# Interface replacements in a minibinder against a Sporosarcina DUF2507 protein

The starting design was a 77-residue helical minibinder that laid its first and third helices against a DUF2507 domain-containing protein from Sporosarcina. All structures and effects on binding described here were computational estimates, not measurements.

Target sequence: MAHDSTTEPTRFGYELLRDHVIPGILGKHEEDILYWAGKDIARKFPLYSIDEIPEFFKEAGWGKLVISSTGKEETDYLLTERIISPATRESVRLESGFLAQQYQIANGCLTECYGSRNEETGEMILQVRWDETYEIDN

Starting binder sequence: SPNDDYLAPDDRRVLKLFLEVGKEHLAKGKKNGVSEKIIKKAEEEIKKLEKTIKENKKVDVDAVIKSILAAILALMQ

Computed backbone of the complex, before any changes:
Amino acid sequence: MAHDSTTEPTRFGYELLRDHVIPGILGKHEEDILYWAGKDIARKFPLYSIDEIPEFFKEAGWGKLVISSTGKEETDYLLTERIISPATRESVRLESGFLAQQYQIANGCLTECYGSRNEETGEMILQVRWDETYEIDN
Amino acid sequence: SPNDDYLAPDDRRVLKLFLEVGKEHLAKGKKNGVSEKIIKKAEEEIKKLEKTIKENKKVDVDAVIKSILAAILALMQ
Repeated sequence: MAHDSTTEPTRFGYELLRDHVIPGILGKHEEDILYWAGKDIARKFPLYSIDEIPEFFKEAGWGKLVISSTGKEETDYLLTERIISPATRESVRLESGFLAQQYQIANGCLTECYGSRNEETGEMILQVRWDETYEIDN
Repeated sequence: SPNDDYLAPDDRRVLKLFLEVGKEHLAKGKKNGVSEKIIKKAEEEIKKLEKTIKENKKVDVDAVIKSILAAILALMQ
């Protein structure tokens, strides 16, 4: 956090939690559980608008999030500058679940988010997709 | 909502995933010689979680997850 840099976690400490502790507990179910956990975070920390999501990512240490394209039922993001090493961490399921749920809350439509890596740039791509015909009672 | 008495589908799905995590650690714990007291406690927690999933009634999902996690962590000793 910019306001209290003396208490910010180290990169190694964050890496220990995200890359070693959580996977060791959750095993092969880690990615699906983290997707749910991301949605749960969004429910506990609902944002006023989707425009606030990039700042939340920054404050949460999830990286720099930038819109790369938008459409009627889709928004794609590029995710860079993650605290944890890109070479050792492929999963963005926590971040994807948060995005999916924030969009579902904001739009009132069934929403999912899929992540993949651009191997040339090392950037993670987060693809948010919703279905305007499938209304959700949030 | 007509489904307010039931677990949300996502919540029910995550509880099923924690059930599988718990069963996997129980099997590892038995193989690794974890004490009988810890094994029996974990079996009890797994049975409670199975009942919760089967009944499909709205519960405090965070509390249920905390209970099964405590059993999982004990098994990992």

On binder helix 1, V14, L17 and F18 gathered around target I33, while E20, V21 and E24 met the target loop carrying K28 and H29. Binder D11 and H25 formed hydrogen bonds to target W36 and the backbone of target I25, respectively, and binder D10 paired with target K39. From helix 3, V61 and I65 covered target W36, L73 and M76 lay against target I25, and D62 formed a salt bridge with target K44 close to the like-charged D40.

Each mutant was built on, and compared with, the best design up to that point, termed the reference. All replacements were in the binder.

## Helix 1 and the target surface from H29 to K39

E20→D ranked higher than the starting design and became the reference. Both side chains rested against target H29, so the contacts did not explain the gain. Aspartate keeps the negative charge on a shorter, less flexible side chain, which may have suited this loop.

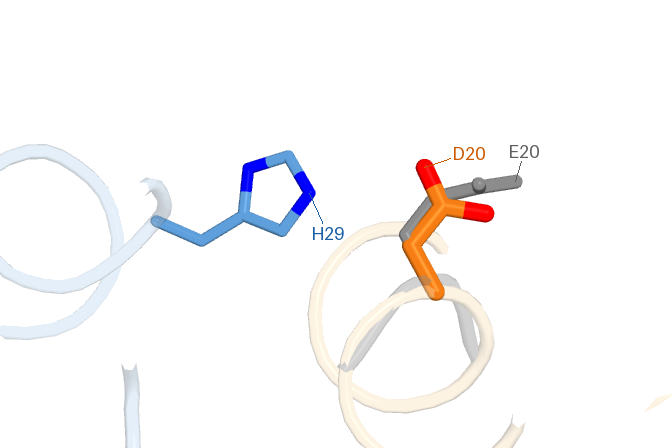
E20→D beside target H29, with the old side chain in gray, the new one in orange and target residues in blue. In every panel, a dashed line is a polar contact in that particular model; the text counts only contacts that most of the models share.

L17→R/H25→M/I72→L greatly underperformed in silico, and the mutant could not be placed reliably on the target. L17 had lain against target H29, D32 and I33, binder H25 had bonded to the target backbone, and I72 had only grazed target I25. Burying a charge or losing the hydrogen bond could each have been costly, but their effects were not separable.

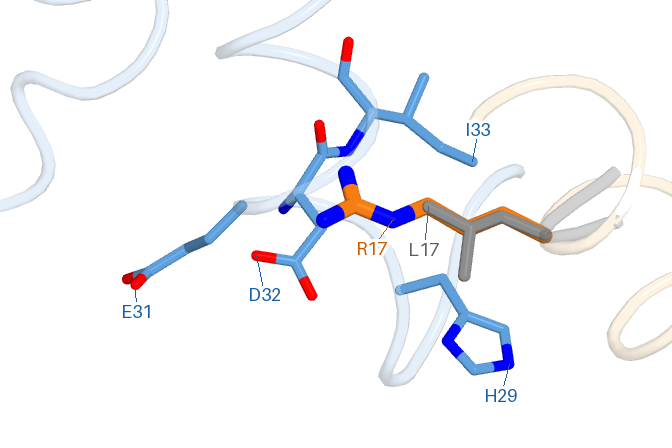
L17→R, overlaid on the earlier design's pose, with target H29, E31, D32 and I33.

D10→E left the ranking essentially unchanged and was not retained. The longer side chain kept the salt bridge with target K39 and added one with R43. Exposed ion pairs compete with water and often contribute little, which may explain the lack of benefit.

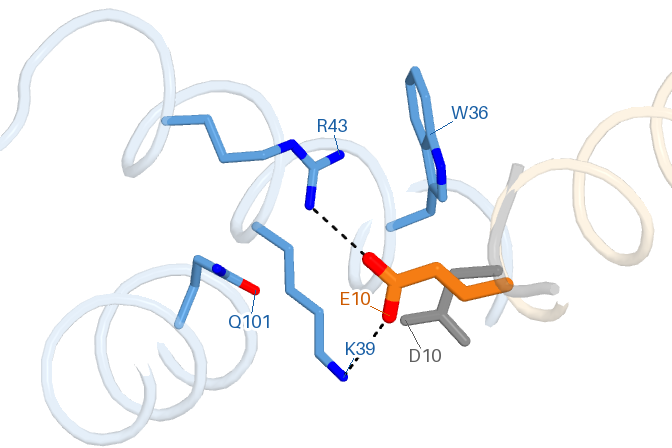
D10→E with target W36, K39, R43 and Q101.

The predicted effect of R13→P/I65→L/M76→Q was strongly negative, and no dependable binding mode emerged. In the reference, R13 formed a salt bridge with target D32, while I65 and M76 made nonpolar contacts with target W36 and I25. Proline may have disrupted helix 1, and glutamine was a more polar partner for isoleucine, though no single cause could be identified.

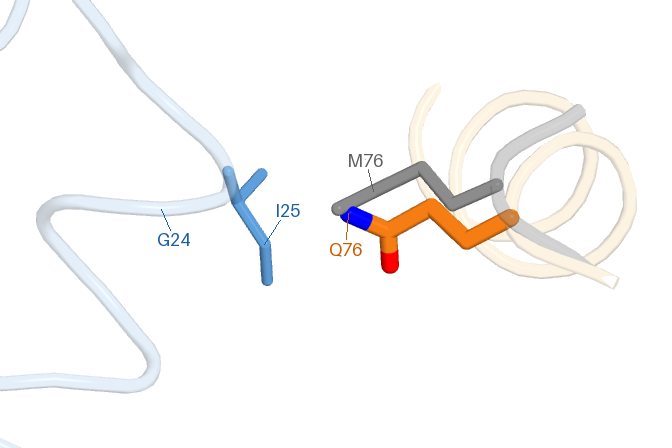
M76→Q beside target G24 and I25.

L17→K alone was expected to reduce affinity sharply. Lysine still contacted target H29, D32 and I33, and even gained a salt bridge with D32. That pairing apparently could not repay the loss of leucine's branched, nonpolar surface or the cost of bringing a charge near I33.

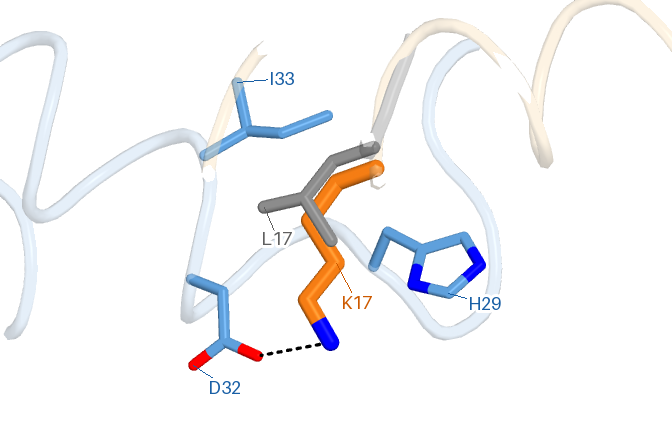
L17→K with target H29, D32 and I33.

## Around target W36 and I25

D11→V ranked lower than the reference. Aspartate had accepted a hydrogen bond from target W36, whereas valine, which has no side-chain acceptor, merely brushed it. Neighbouring binder D10 also lost its salt bridge with target K39 and leaned on W36 instead, suggesting that D11 had helped to position this end of the helix.

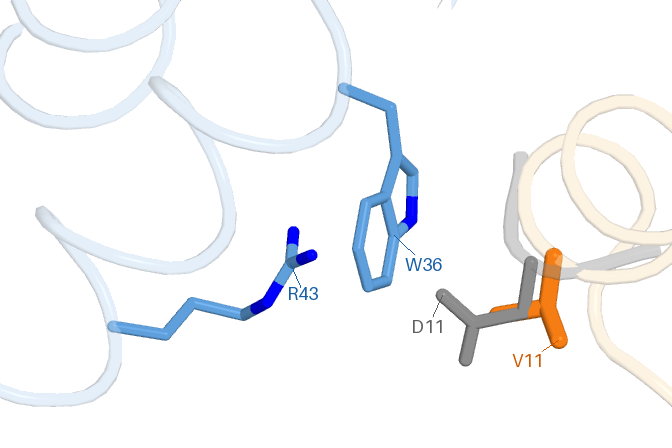
D11→V near target W36 and R43.

L69→E, on helix 3, was expected to hurt binding. Leucine had made only glancing contact with target I25, and glutamate made no lasting contact with the target. Binder L73 also lost its contact with I25, so the charge probably disturbed a nonpolar patch extending beyond position 69.

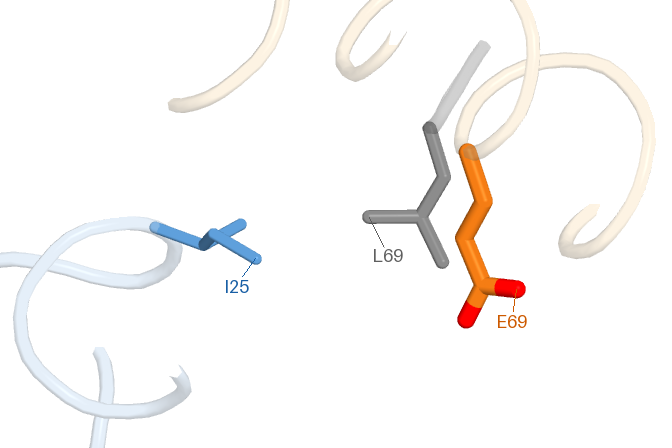
L69→E near target I25.

## The middle and C-terminal end of helix 1

V14→I/L17→S/V21→L ranked far lower, with its placement on the target left uncertain. The original residues formed a nonpolar strip running from target W36 and I33 to L26 and H29. Shrinking the centre of that strip while enlarging both ends may have spoiled the fit.

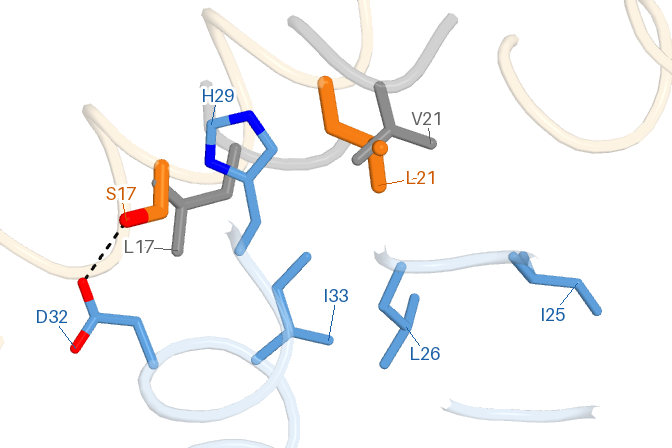
V21→L and L17→S with target I25, L26, H29, D32 and I33.

For L17→I/V61→A, the predicted effect was strongly negative, and the complex was not modelled convincingly. Isoleucine branches closer to the backbone than leucine and may have fitted target H29, D32 and I33 poorly. Alanine offered target W36 less surface than valine had. Either replacement, or both, could have been responsible.

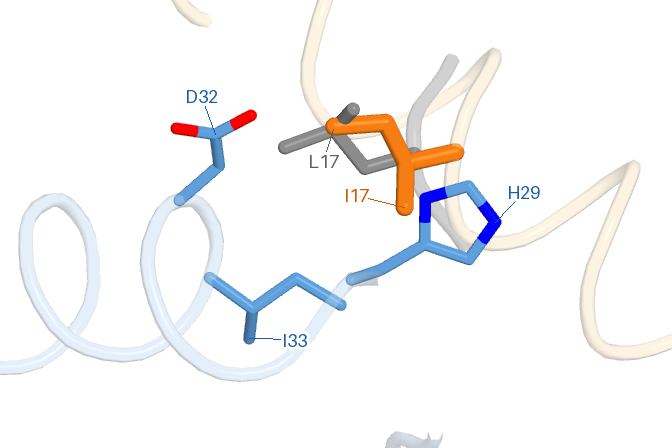
L17→I with target H29, D32 and I33.

H25→Y underperformed by a wide margin in silico, and the model no longer settled on a trustworthy pose. Histidine had formed a hydrogen bond to the backbone of target I25. Tyrosine is larger and carries its polar group farther out, so it probably could not reproduce that geometry.

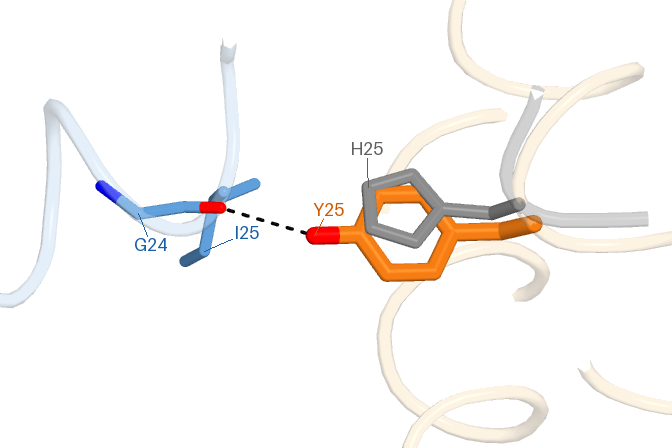
Binder H25→Y beside target G24 and I25.

V21→N/H25→P/I65→F was expected to reduce affinity greatly, and its position on the target was unresolved. The mutant put a polar amide where valine had met target L26 and H29, removed the histidine that bonded to the target backbone, and introduced a bulky ring where isoleucine had met target W36. Proline may also have distorted helix 1.

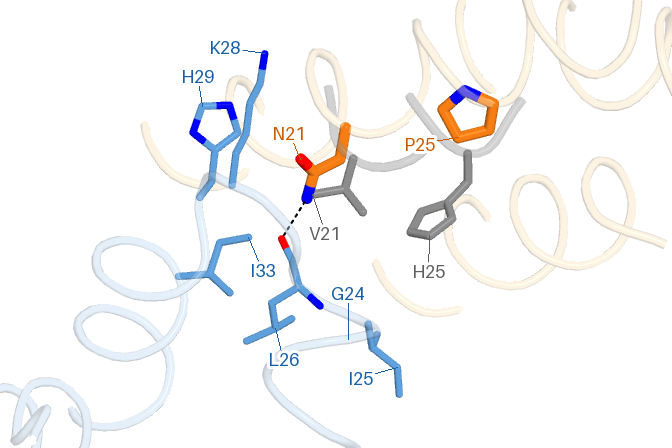
V21→N and H25→P with target G24, I25, L26, K28, H29 and I33.

V14→T/V21→I/H25→Q ranked far below the reference, without a reliable docked structure. Threonine added a hydroxyl where valine had faced target I33 and W36, and isoleucine added bulk near target L26. Glutamine can form hydrogen bonds but may have lacked the geometry of the histidine ring. The individual contributions remained unknown.

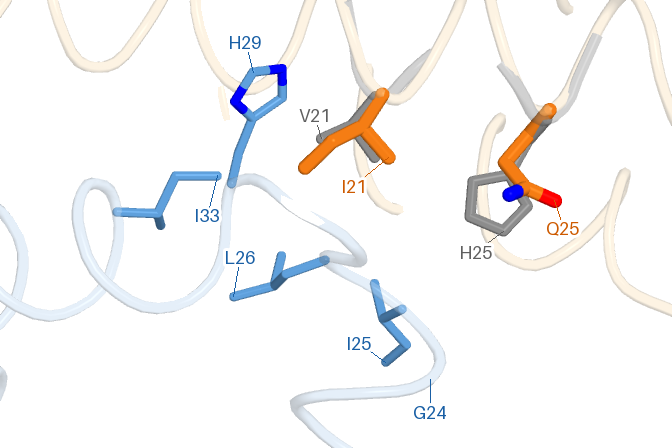
V21→I and H25→Q, overlaid on the earlier design's pose, with target G24, I25, L26, H29 and I33.

D11→M/L17→H/D20→H was expected to hurt binding severely and gave no credible arrangement of the two chains. It removed the hydrogen-bond acceptor for target W36, the leucine against target I33 and the acid beside target H29. Other replacements at positions 11 and 17 had ranked lower on their own, so several losses may have combined.

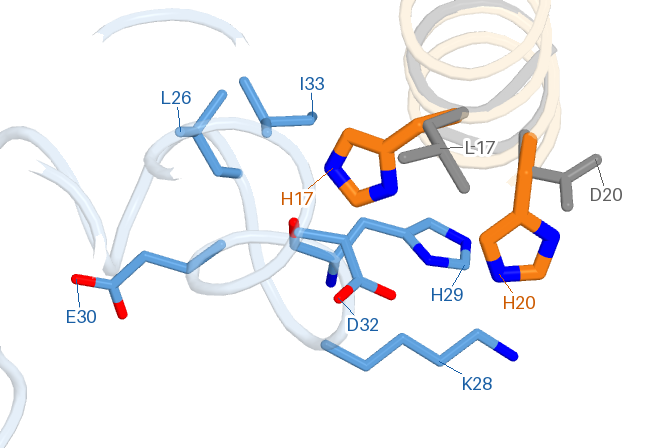
L17→H and D20→H, overlaid on the earlier design's pose, with target L26, K28, H29, E30, D32 and I33.

The predicted effect of E24→P was large and negative. In the reference, glutamate only skimmed target K28, and proline had no persistent target contact. So small a loss hardly explained the outcome. More likely, proline, which lacks a backbone amide hydrogen, distorted the helix immediately before binder H25.

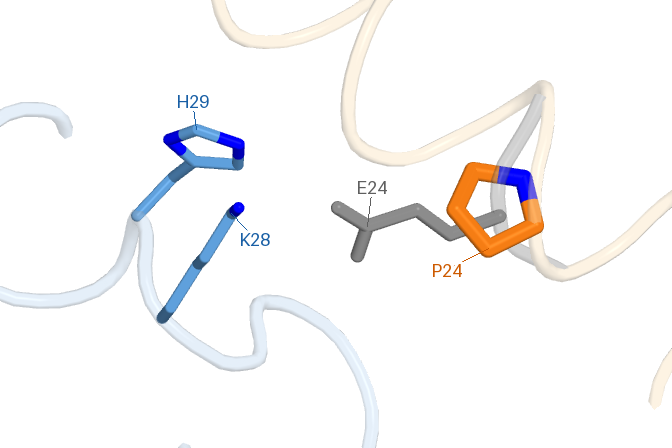
E24→P near target K28 and H29.

## The charged rim and the W36 patch

D10→E/E24→D/I46→L outperformed the reference in silico and took its place. E10 kept the salt bridge with target K39 and also lay against its side chain. D24, like E24, only grazed target K28, and position 46 on helix 2 stayed clear of the target with either residue. D10→E had been neutral alone, so the gain may have come from the other replacements or from the combination.

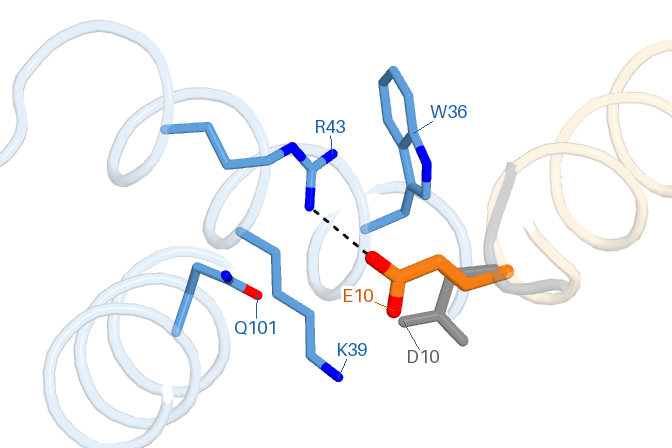
D10→E with target W36, K39, R43 and Q101.

R13→E/V61→I was expected to enhance affinity and was carried forward. By this stage R13 had no stable contact with the target, and E13 made none either. Isoleucine, like valine, sat against target W36. Its extra carbon may have covered the indole more fully, but the charge reversal at position 13 could also have contributed.

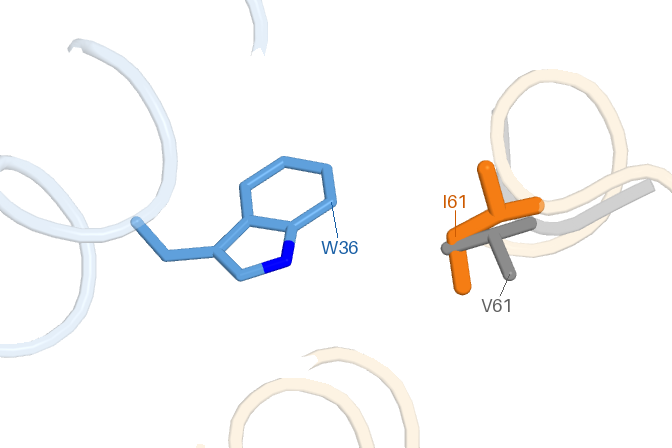
V61→I against target W36.

## The interface as a whole

The best design carried D10→E/R13→E/E20→D/E24→D/I46→L/V61→I. It ranked far higher than the starting design, and its interface was predicted with confidence. In this model, binder D20 formed a salt bridge with target K28 and a hydrogen bond with H29.

Final binder sequence: SPNDDYLAPEDREVLKLFLDVGKDHLAKGKKNGVSEKIIKKAEEELKKLEKTIKENKKVDIDAVIKSILAAILALMQ

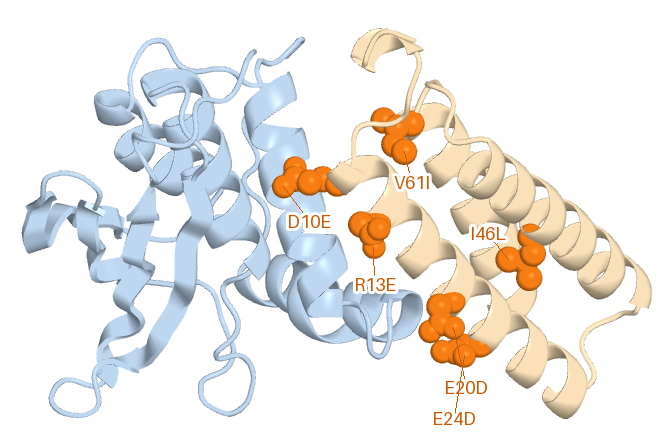
The whole final complex, with the target in pale blue, the binder in pale orange and side chains that differ from the start as orange spheres.

The predictions favored a binder that covers the target's nonpolar residues with closely fitting side chains. The clearest case was leucine at binder position 17, flanked by V14, F18 and V21 across target L26, H29, I33 and W36. On helix 3, the best design placed isoleucines 61 and 65 against target W36, and L69, L73 and M76 around target I25.

Among polar residues, the predictions favored binder H25 for its bond to the target backbone, D11 as an acceptor for target W36, and aspartate over glutamate at position 20. Either acid served at position 10, opposite target K39. They disfavored charge at binder positions 17 and 69, tyrosine at 25, valine at 11 and proline within helix 1. An added salt bridge was not in itself enough to improve predicted binding.